Our target is a bacterial polymerase beta nucleotidyltransferase domain-containing protein, shown here as what may be a single domain: MEDKKLKSFCKKNNIELLVLFGSYVSGKVQPESDIDIAIKLKRSSEISKLDLIYKLDDLFNGKNIDLVNLTKDTDPLLLYEVFFSGKLLYEEYSGLFGKEKLKAWKLYIDSEKFRAVQRKYLKEFVERVYNVL

Our starting binder is a nanobody of 119 residues: QVQLQESGGGLVQAGGSLRLSCAASGYIFRIDIMGWYRQAPGKEREFVAAIEYGGDTDYADSVKGRFTISRDNAKNTVYLQMNSLKPEDTAVYYCAALIRIGGSNDYYWGQGTQVTVSS

Predicted structure:
């Protein structure tokens, strides 16, 4: 994929980050696999997600695109996957990806007490179901 | 297997300086993020500073301009230079790191080092 085409596309569409994640980064790709792409917009975009997917198909050789728009409400576990297992394809200015990684890490660590409570609840639920069944 | 070892804590007069270090040991491919949290008695743990592998940093508002985080990737070590210390900086300082081992990322905590700032 040409770096100039991707850069021009991101600038035109107010995309400040574009990150490849999921199976295409892990190397466990099947011919029919979707390309998981995460984007962060400069501000709320009026462009539809469908329009972005159609435009991205051309850039990724017609592969199916699974597009995620990263916002302040995105699940911390998804943010963690994107920023710590993903491959950066575009950032508007140097250091943006690094700063977003730091935010995702803080959110992940700060949410640990909630995740610990959830794991305890699920463990107790599974134990109750196992003993009944 | 992977361990974080903090050092450099101690007692210091207000206005003084300390330099904390945290070294990671074990089978490490890369340390993606290293940072510092602190906890004073009776308070919740709070973020202090973090540095990403590429050199980007973040700081809590309460320490901006006074604390500087840096890393030496060759030594797998992060440093926290703490200047203009105040009594409210008194806490146990914990190193935290997101460390890649082979194909997976896990995060780790150090044991903590006490910093005490006297008035």
């Amino acid at each position: 994929m040409e770096d100039k085409k991707l850069k021009s596309f991101c600038k035109k569409n107010n995309i400040e980050l574009l990150v490849l994640f999921g199976s295409y980064v892990s190397g466990k790709v099947q011919p029919e696999s979707d390309i998981d792409i995460a984007i962060k917009l400069k501000r709320s975009s009026e462009i539809s997600k469908l329009d972005l997917i159609y435009k991205l198909d051309d850039l990724f050789n017609g592969k199916n695109i699974d597009l995620v728009n990263l916002t302040k409400d995105t699940d911390p576990l998804l943010l963690y996957e994107v920023f710590f297992s993903g491959k950066l394809l575009y950032e508007e200015y140097s250091g943006l990806f690094g700063k977003e990684k730091l935010k995702a890490w803080k959110l992940y660590i700060d949410s640990e007490k909630f995740r610990a409570v959830q794991r305890k609840y699920l463990k107790e639920f599974v134990e109750r179901v196992y003993n009944v069944l | 297997q992977v361990q974080l070892q903090e050092s450099g804590g101690g007692l210091v007069q207000a206005g003084g300086s300390l330099r904390l270090s945290c070294a990671a040991s074990g089978y490490i491919f890369r340390i993606d993020i290293m940072g510092w949290y602190r906890q004073a008695p009776g308070k919740e743990r709070e973020f202090v500073a973090a540095i990403e592998y590429g050199g980007d940093t973040d700081y809590a508002d309460s320490v901006k301009g006074r604390f500087t985080i840096s890393r030496d990737n060759a030594k797998n070590t992060v440093y926290l230079q703490m200047n203009s210390l105040k009594p409210e900086d008194t806490a146990v300082y914990y190193c935290a790191a997101l460390i890649r081992i082979g194909g997976s990322n896990d995060y780790y905590w150090g044991q903590g080092t006490q910093v005490t700032v006297s008035s």

Numbering runs sequentially along each chain, without an antibody scheme. All the structures and binding effects here are computed, and it would take experiments to confirm them.

The site is mostly helical. The target offers a hydrophobic surface made of Y80, F84, L102, W105, Y108 and I109, along with several lysines. In the starting model, its W105 is surrounded by the binder's I33 from CDR1, Y37 from the framework, A50 from CDR2, and A96 and L98 from CDR3. The binder's E44, E52 and D58 form salt bridges with the target's K113, K101 and K106, respectively.

We begin in the binder's CDR3. Following Y107I, predicted binding to the target is enhanced. The tyrosine lies against the target's Y108 and E112 and hydrogen bonds to E112. Isoleucine gives up E112, keeps Y108 and adds the target's W105 and I109. Elsewhere, binder A50 loses touch with target W105, and binder E52 stops packing against target K101. A compact, branched side chain seems to fit this hydrophobic patch well enough to outweigh those losses. We carry Y107I forward.

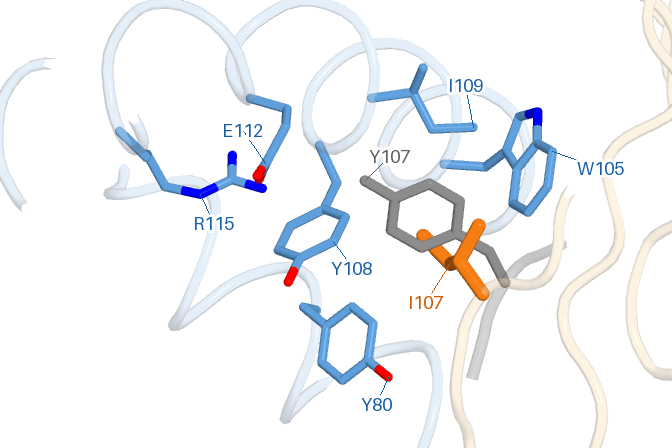
Y107I is shown near target Y80, W105, Y108, I109 and E112, with the old side chain in gray, the new one in orange and the target's residues in blue. These views use one predicted model apiece and draw its polar contacts as dashes; some don't hold up in repeat predictions, and the text doesn't count them.

Here's the takeaway for A96F, also in CDR3: predicted binding deteriorates. Both alanine and phenylalanine touch the target's W105. With the ring in place, binder D32 gains contact with target F84, but binder N105 loses a backbone hydrogen bond to target Y80, and binder I107 parts from target I109. The extra bulk probably disturbs its neighbors, so we keep the alanine.

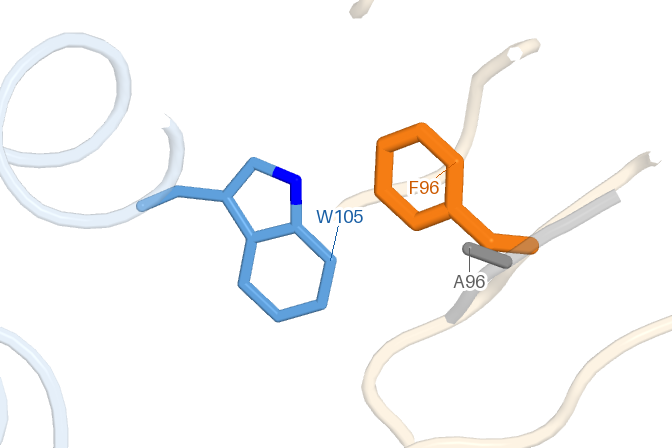
A96F is shown beside the target's W105.

Introduced into the binder's CDR3, N105M is an essentially neutral change for modelled binding. The asparagine has a backbone hydrogen bond with target Y80 and also bonds to the backbone of target F84. Methionine keeps the first and trades the second for packing against F84. Binder A50 also regains target W105, and binder T57 adds a backbone hydrogen bond with target K99. The gains and the loss may simply cancel, and the asparagine stays.

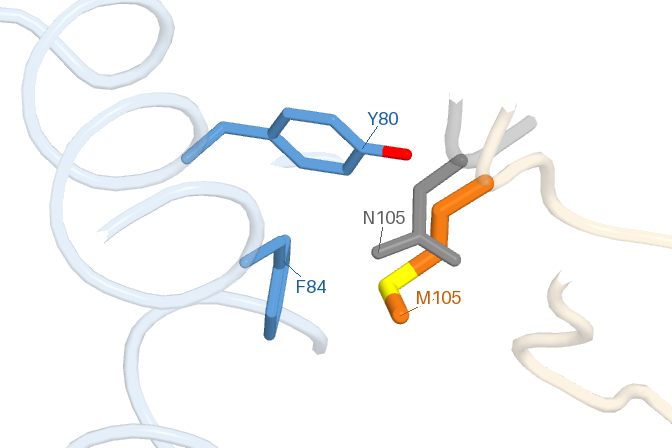
N105M is shown with the target's Y80 and F84.

For I51E, in CDR2, the predicted affinity reads about flat. Either side chain only grazes the target's L102, which may be why even a new charge makes so little difference. Binder I107 picks up contact with target Y80, but the best design so far still carries Y107I alone.

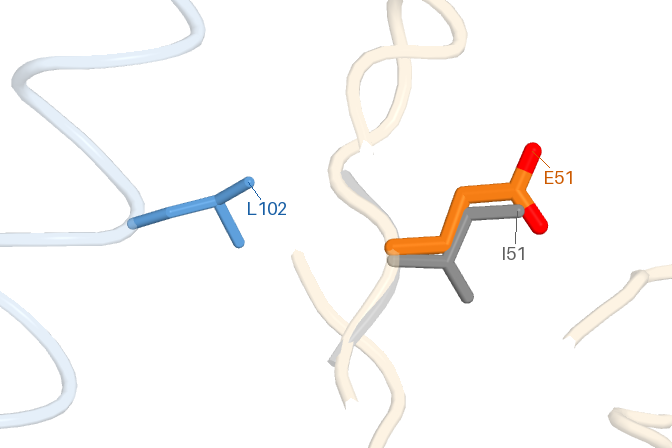
I51E is shown near the target's L102.

Following G55Y, further along CDR2, computed binding is essentially unaltered. Neither the glycine nor the tyrosine makes lasting contact with the target, so the added ring apparently has nothing to work with. We keep the glycine.

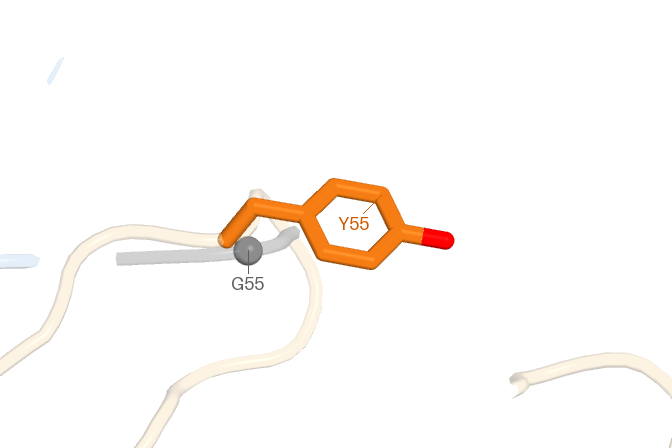
G55Y is shown with no target residue close enough to be drawn.

Now take I33K/L98I/I107Y, spanning CDR1 and CDR3: predicted binding deteriorates sharply. In the best design so far, all three binder positions touch the target's W105. Binder I33 also meets target F84 and L102, binder L98 meets target Y80 and F84, and binder I107 meets target Y108 and I109. The variant cannot be placed reliably on the target, so we have no new contacts to read. Burying a lysine among hydrophobic groups could be costly, and the tyrosine undoes an earlier gain, but we cannot divide the blame among the three. None is kept.

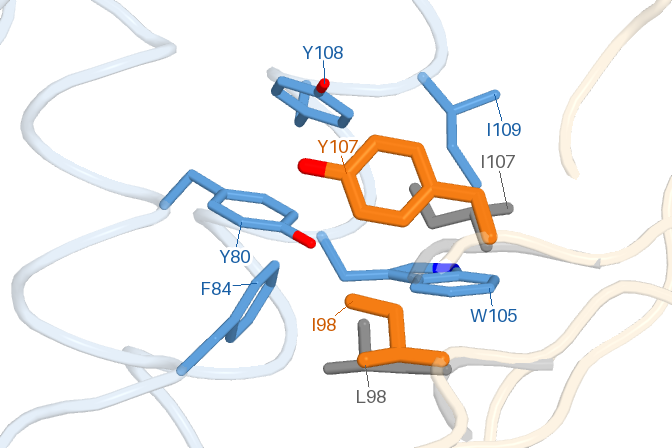
I107Y and L98I are laid onto the earlier design's pose, with target Y80, F84, W105, Y108 and I109.

Introduced together into the same two loops, I33L/D106S/I107A is a large setback for predicted binding. Both binder isoleucines sit against the hydrophobic surface around target W105, while binder D106 only brushes target Y80. Again, no trustworthy arrangement of the complex emerges. Alanine would remove much of the packing at position 107, and leucine would change the shape at 33, though neither effect is isolated here. We set all three aside.

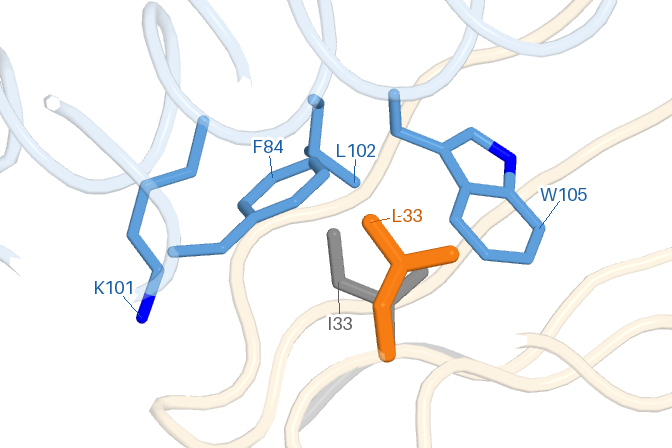
I33L is laid onto the earlier design's pose, with target F84, K101, L102 and W105.

With I107W alone, in CDR3, the predicted affinity is far down. Isoleucine fits against the target's W105, Y108 and I109, whereas the tryptophan variant has no dependable binding geometry. Since tyrosine also ranks below isoleucine, a reasonable inference is that this spot suits a medium aliphatic side chain better than a large ring. Isoleucine stays.

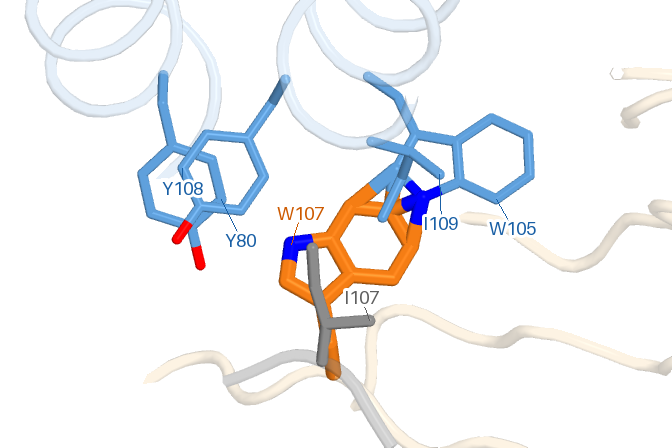
I107W is shown with the target's Y80, W105, Y108 and I109.

Following D56I, in CDR2, modelled binding is enhanced. The aspartate touches only the target's G98, while isoleucine spreads across the target's G95, G98, K99 and L102. Glycines have no side chain, so they leave a shallow surface that a partner can approach closely. Isoleucine plausibly covers that surface and reaches the neighboring leucine, without the cost of stripping water from a charge. The best design so far now carries D56I/Y107I.

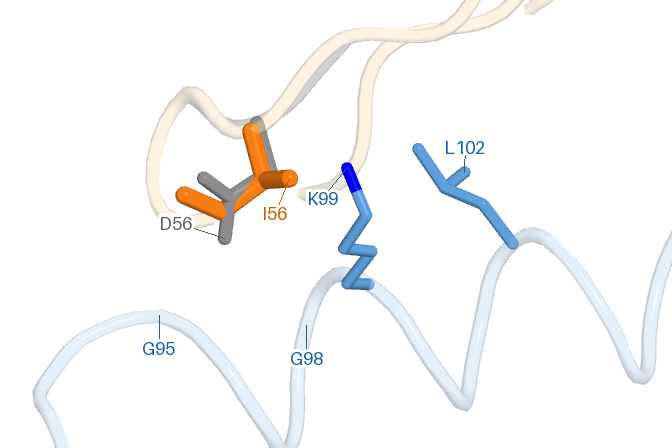
D56I is shown with the target's G95, G98, K99 and L102.

Here's the takeaway for T57K, next door in CDR2: predicted binding holds steady. Threonine and lysine both make only marginal contact with the target's L102, and the new charge finds no partner on the target. We do not carry it forward.

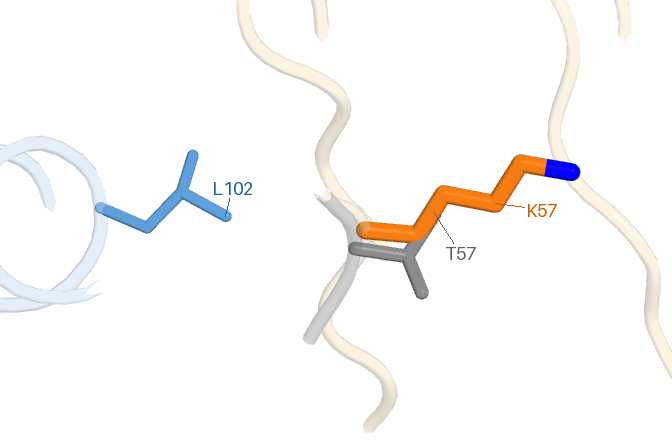
T57K is shown near the target's L102.

Introduced at that same position, T57I is a roughly neutral change for computed binding. Isoleucine also scarcely reaches target L102, although binder I33 gains contact with target K101. Polar, charged and hydrophobic side chains fare alike here, which suggests that position 57 contributes little to the interface. Threonine remains.

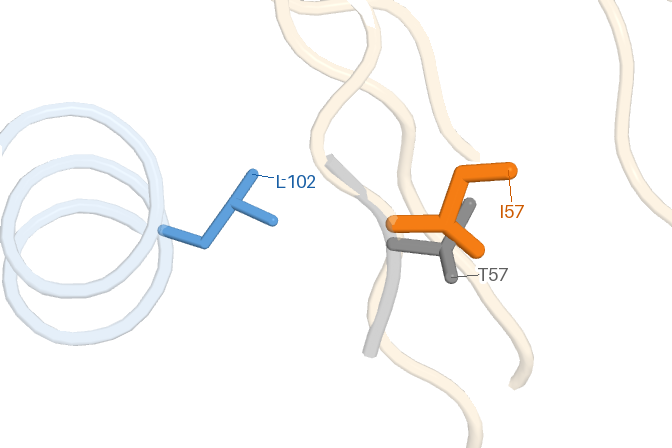
T57I is shown near the target's L102.

For L98A/R100M/G102S, all in the binder's CDR3, the predicted affinity is up. Leucine at 98 touches the target's Y80, F84 and W105, and alanine retains only F84. Binder position 100 skims target F84 as either arginine or methionine, and binder position 102 has no stable contact before or after.

Other contacts shift too. Binder D32 now rests against target F84 and K101 and forms a salt bridge with that lysine, while target W105 loses a hydrogen bond with binder Y37 and its contact with binder I107. Perhaps a smaller residue at 98 lets CDR1 settle closer, but no variant separates these replacements, so the credit belongs to the group. All three join the best design so far.

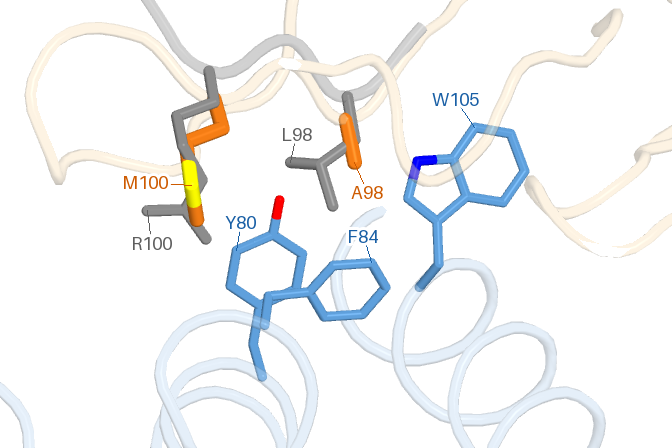
L98A and R100M are shown with the target's Y80, F84 and W105.

Following A50G, in CDR2, expected binding is about the same. In the best design so far, the alanine touches the target's W105. Glycine loses that contact and only grazes target L102. This methyl group seems to contribute little, but removing it brings no clear gain, so we keep it.

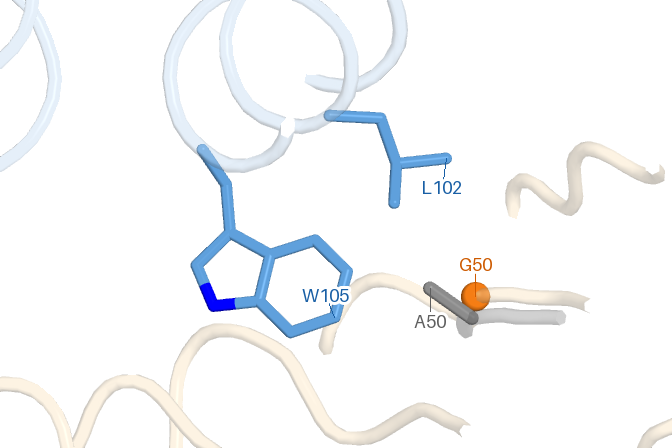
A50G is shown with the target's L102 and W105.

The takeaway for D58W, also in CDR2, is that modelled binding holds steady. Aspartate forms a salt bridge with the target's K106, while tryptophan lies along the target's L102, K103 and K106. Meanwhile, binder N105 swaps its backbone hydrogen bond with target Y80 for another hydrogen bond to the same residue. Lysines have long hydrocarbon stems, and packing against them may roughly repay the lost charge pair. The aspartate stays.

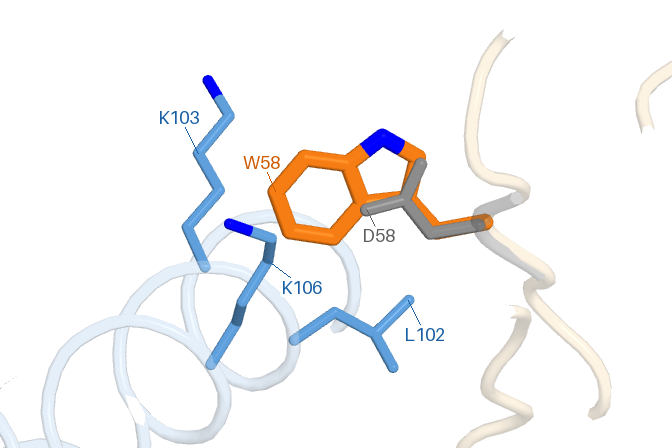
D58W is shown with the target's L102, K103 and K106.

Introduced into CDR3, A96W/A97K/N105F is a major setback for predicted binding. Beforehand, binder A96 sits against target W105, binder A97 hardly reaches it, and binder N105 hydrogen bonds with target Y80 and F84. Afterward, the binder's placement is too uncertain to assign contacts. Crowding at 96 would agree with what we see for A96F, but either of the other replacements could contribute. None is carried forward.

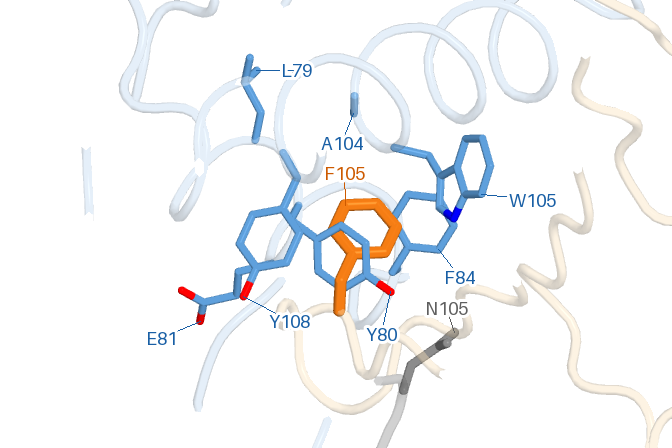
N105F is laid onto the earlier design's pose, with target residues including Y80, F84, W105 and Y108.

The best design overall therefore carries D56I/L98A/R100M/G102S/Y107I. It is predicted to bind far better than the start, and its interface is modelled with confidence.

Here is its sequence: QVQLQESGGGLVQAGGSLRLSCAASGYIFRIDIMGWYRQAPGKEREFVAAIEYGGITDYADSVKGRFTISRDNAKNTVYLQMNSLKPEDTAVYYCAAAIMISGSNDIYWGQGTQVTVSS

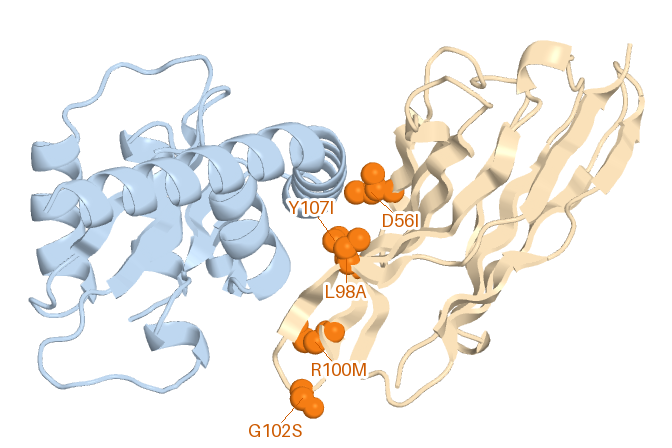
The whole final complex is shown with the target in pale blue, the binder in pale orange and the side chains that differ from the start as orange spheres.

So what does this target want from a binder? The predictions favor closely fitted hydrophobic side chains. The clearest cases are isoleucine at binder position 107, against target Y80, Y108 and I109, and isoleucine at 56, over target G95, G98, K99 and L102. The target's W105 is held by the binder's I33, Y37, F47, A50 and A96, and binder W109 adds packing against target I109. Binder A98, beside target F84, is favored as part of a set with M100 and S102.

Around that core, the favored model pairs the binder's acidic D32, E44 and D58 with the target's K101, K113 and K106, respectively, and binder N105 hydrogen bonds with target Y80 and F84. Packing can apparently stand in for some of these polar contacts, since tryptophan at binder position 58 or methionine at 105 does about as well. The replacements tried at binder positions 50, 51, 55 and 57 make little predicted difference.

The predictions argue against large aromatic rings at binder positions 96 and 107. They also suggest caution with binder I33, since both variants that replace it fare far worse, though each changes position 107 and another residue too. What they favor is a small side chain at 96, medium branched ones at 56 and 107, and the surrounding hydrophobic core kept in place.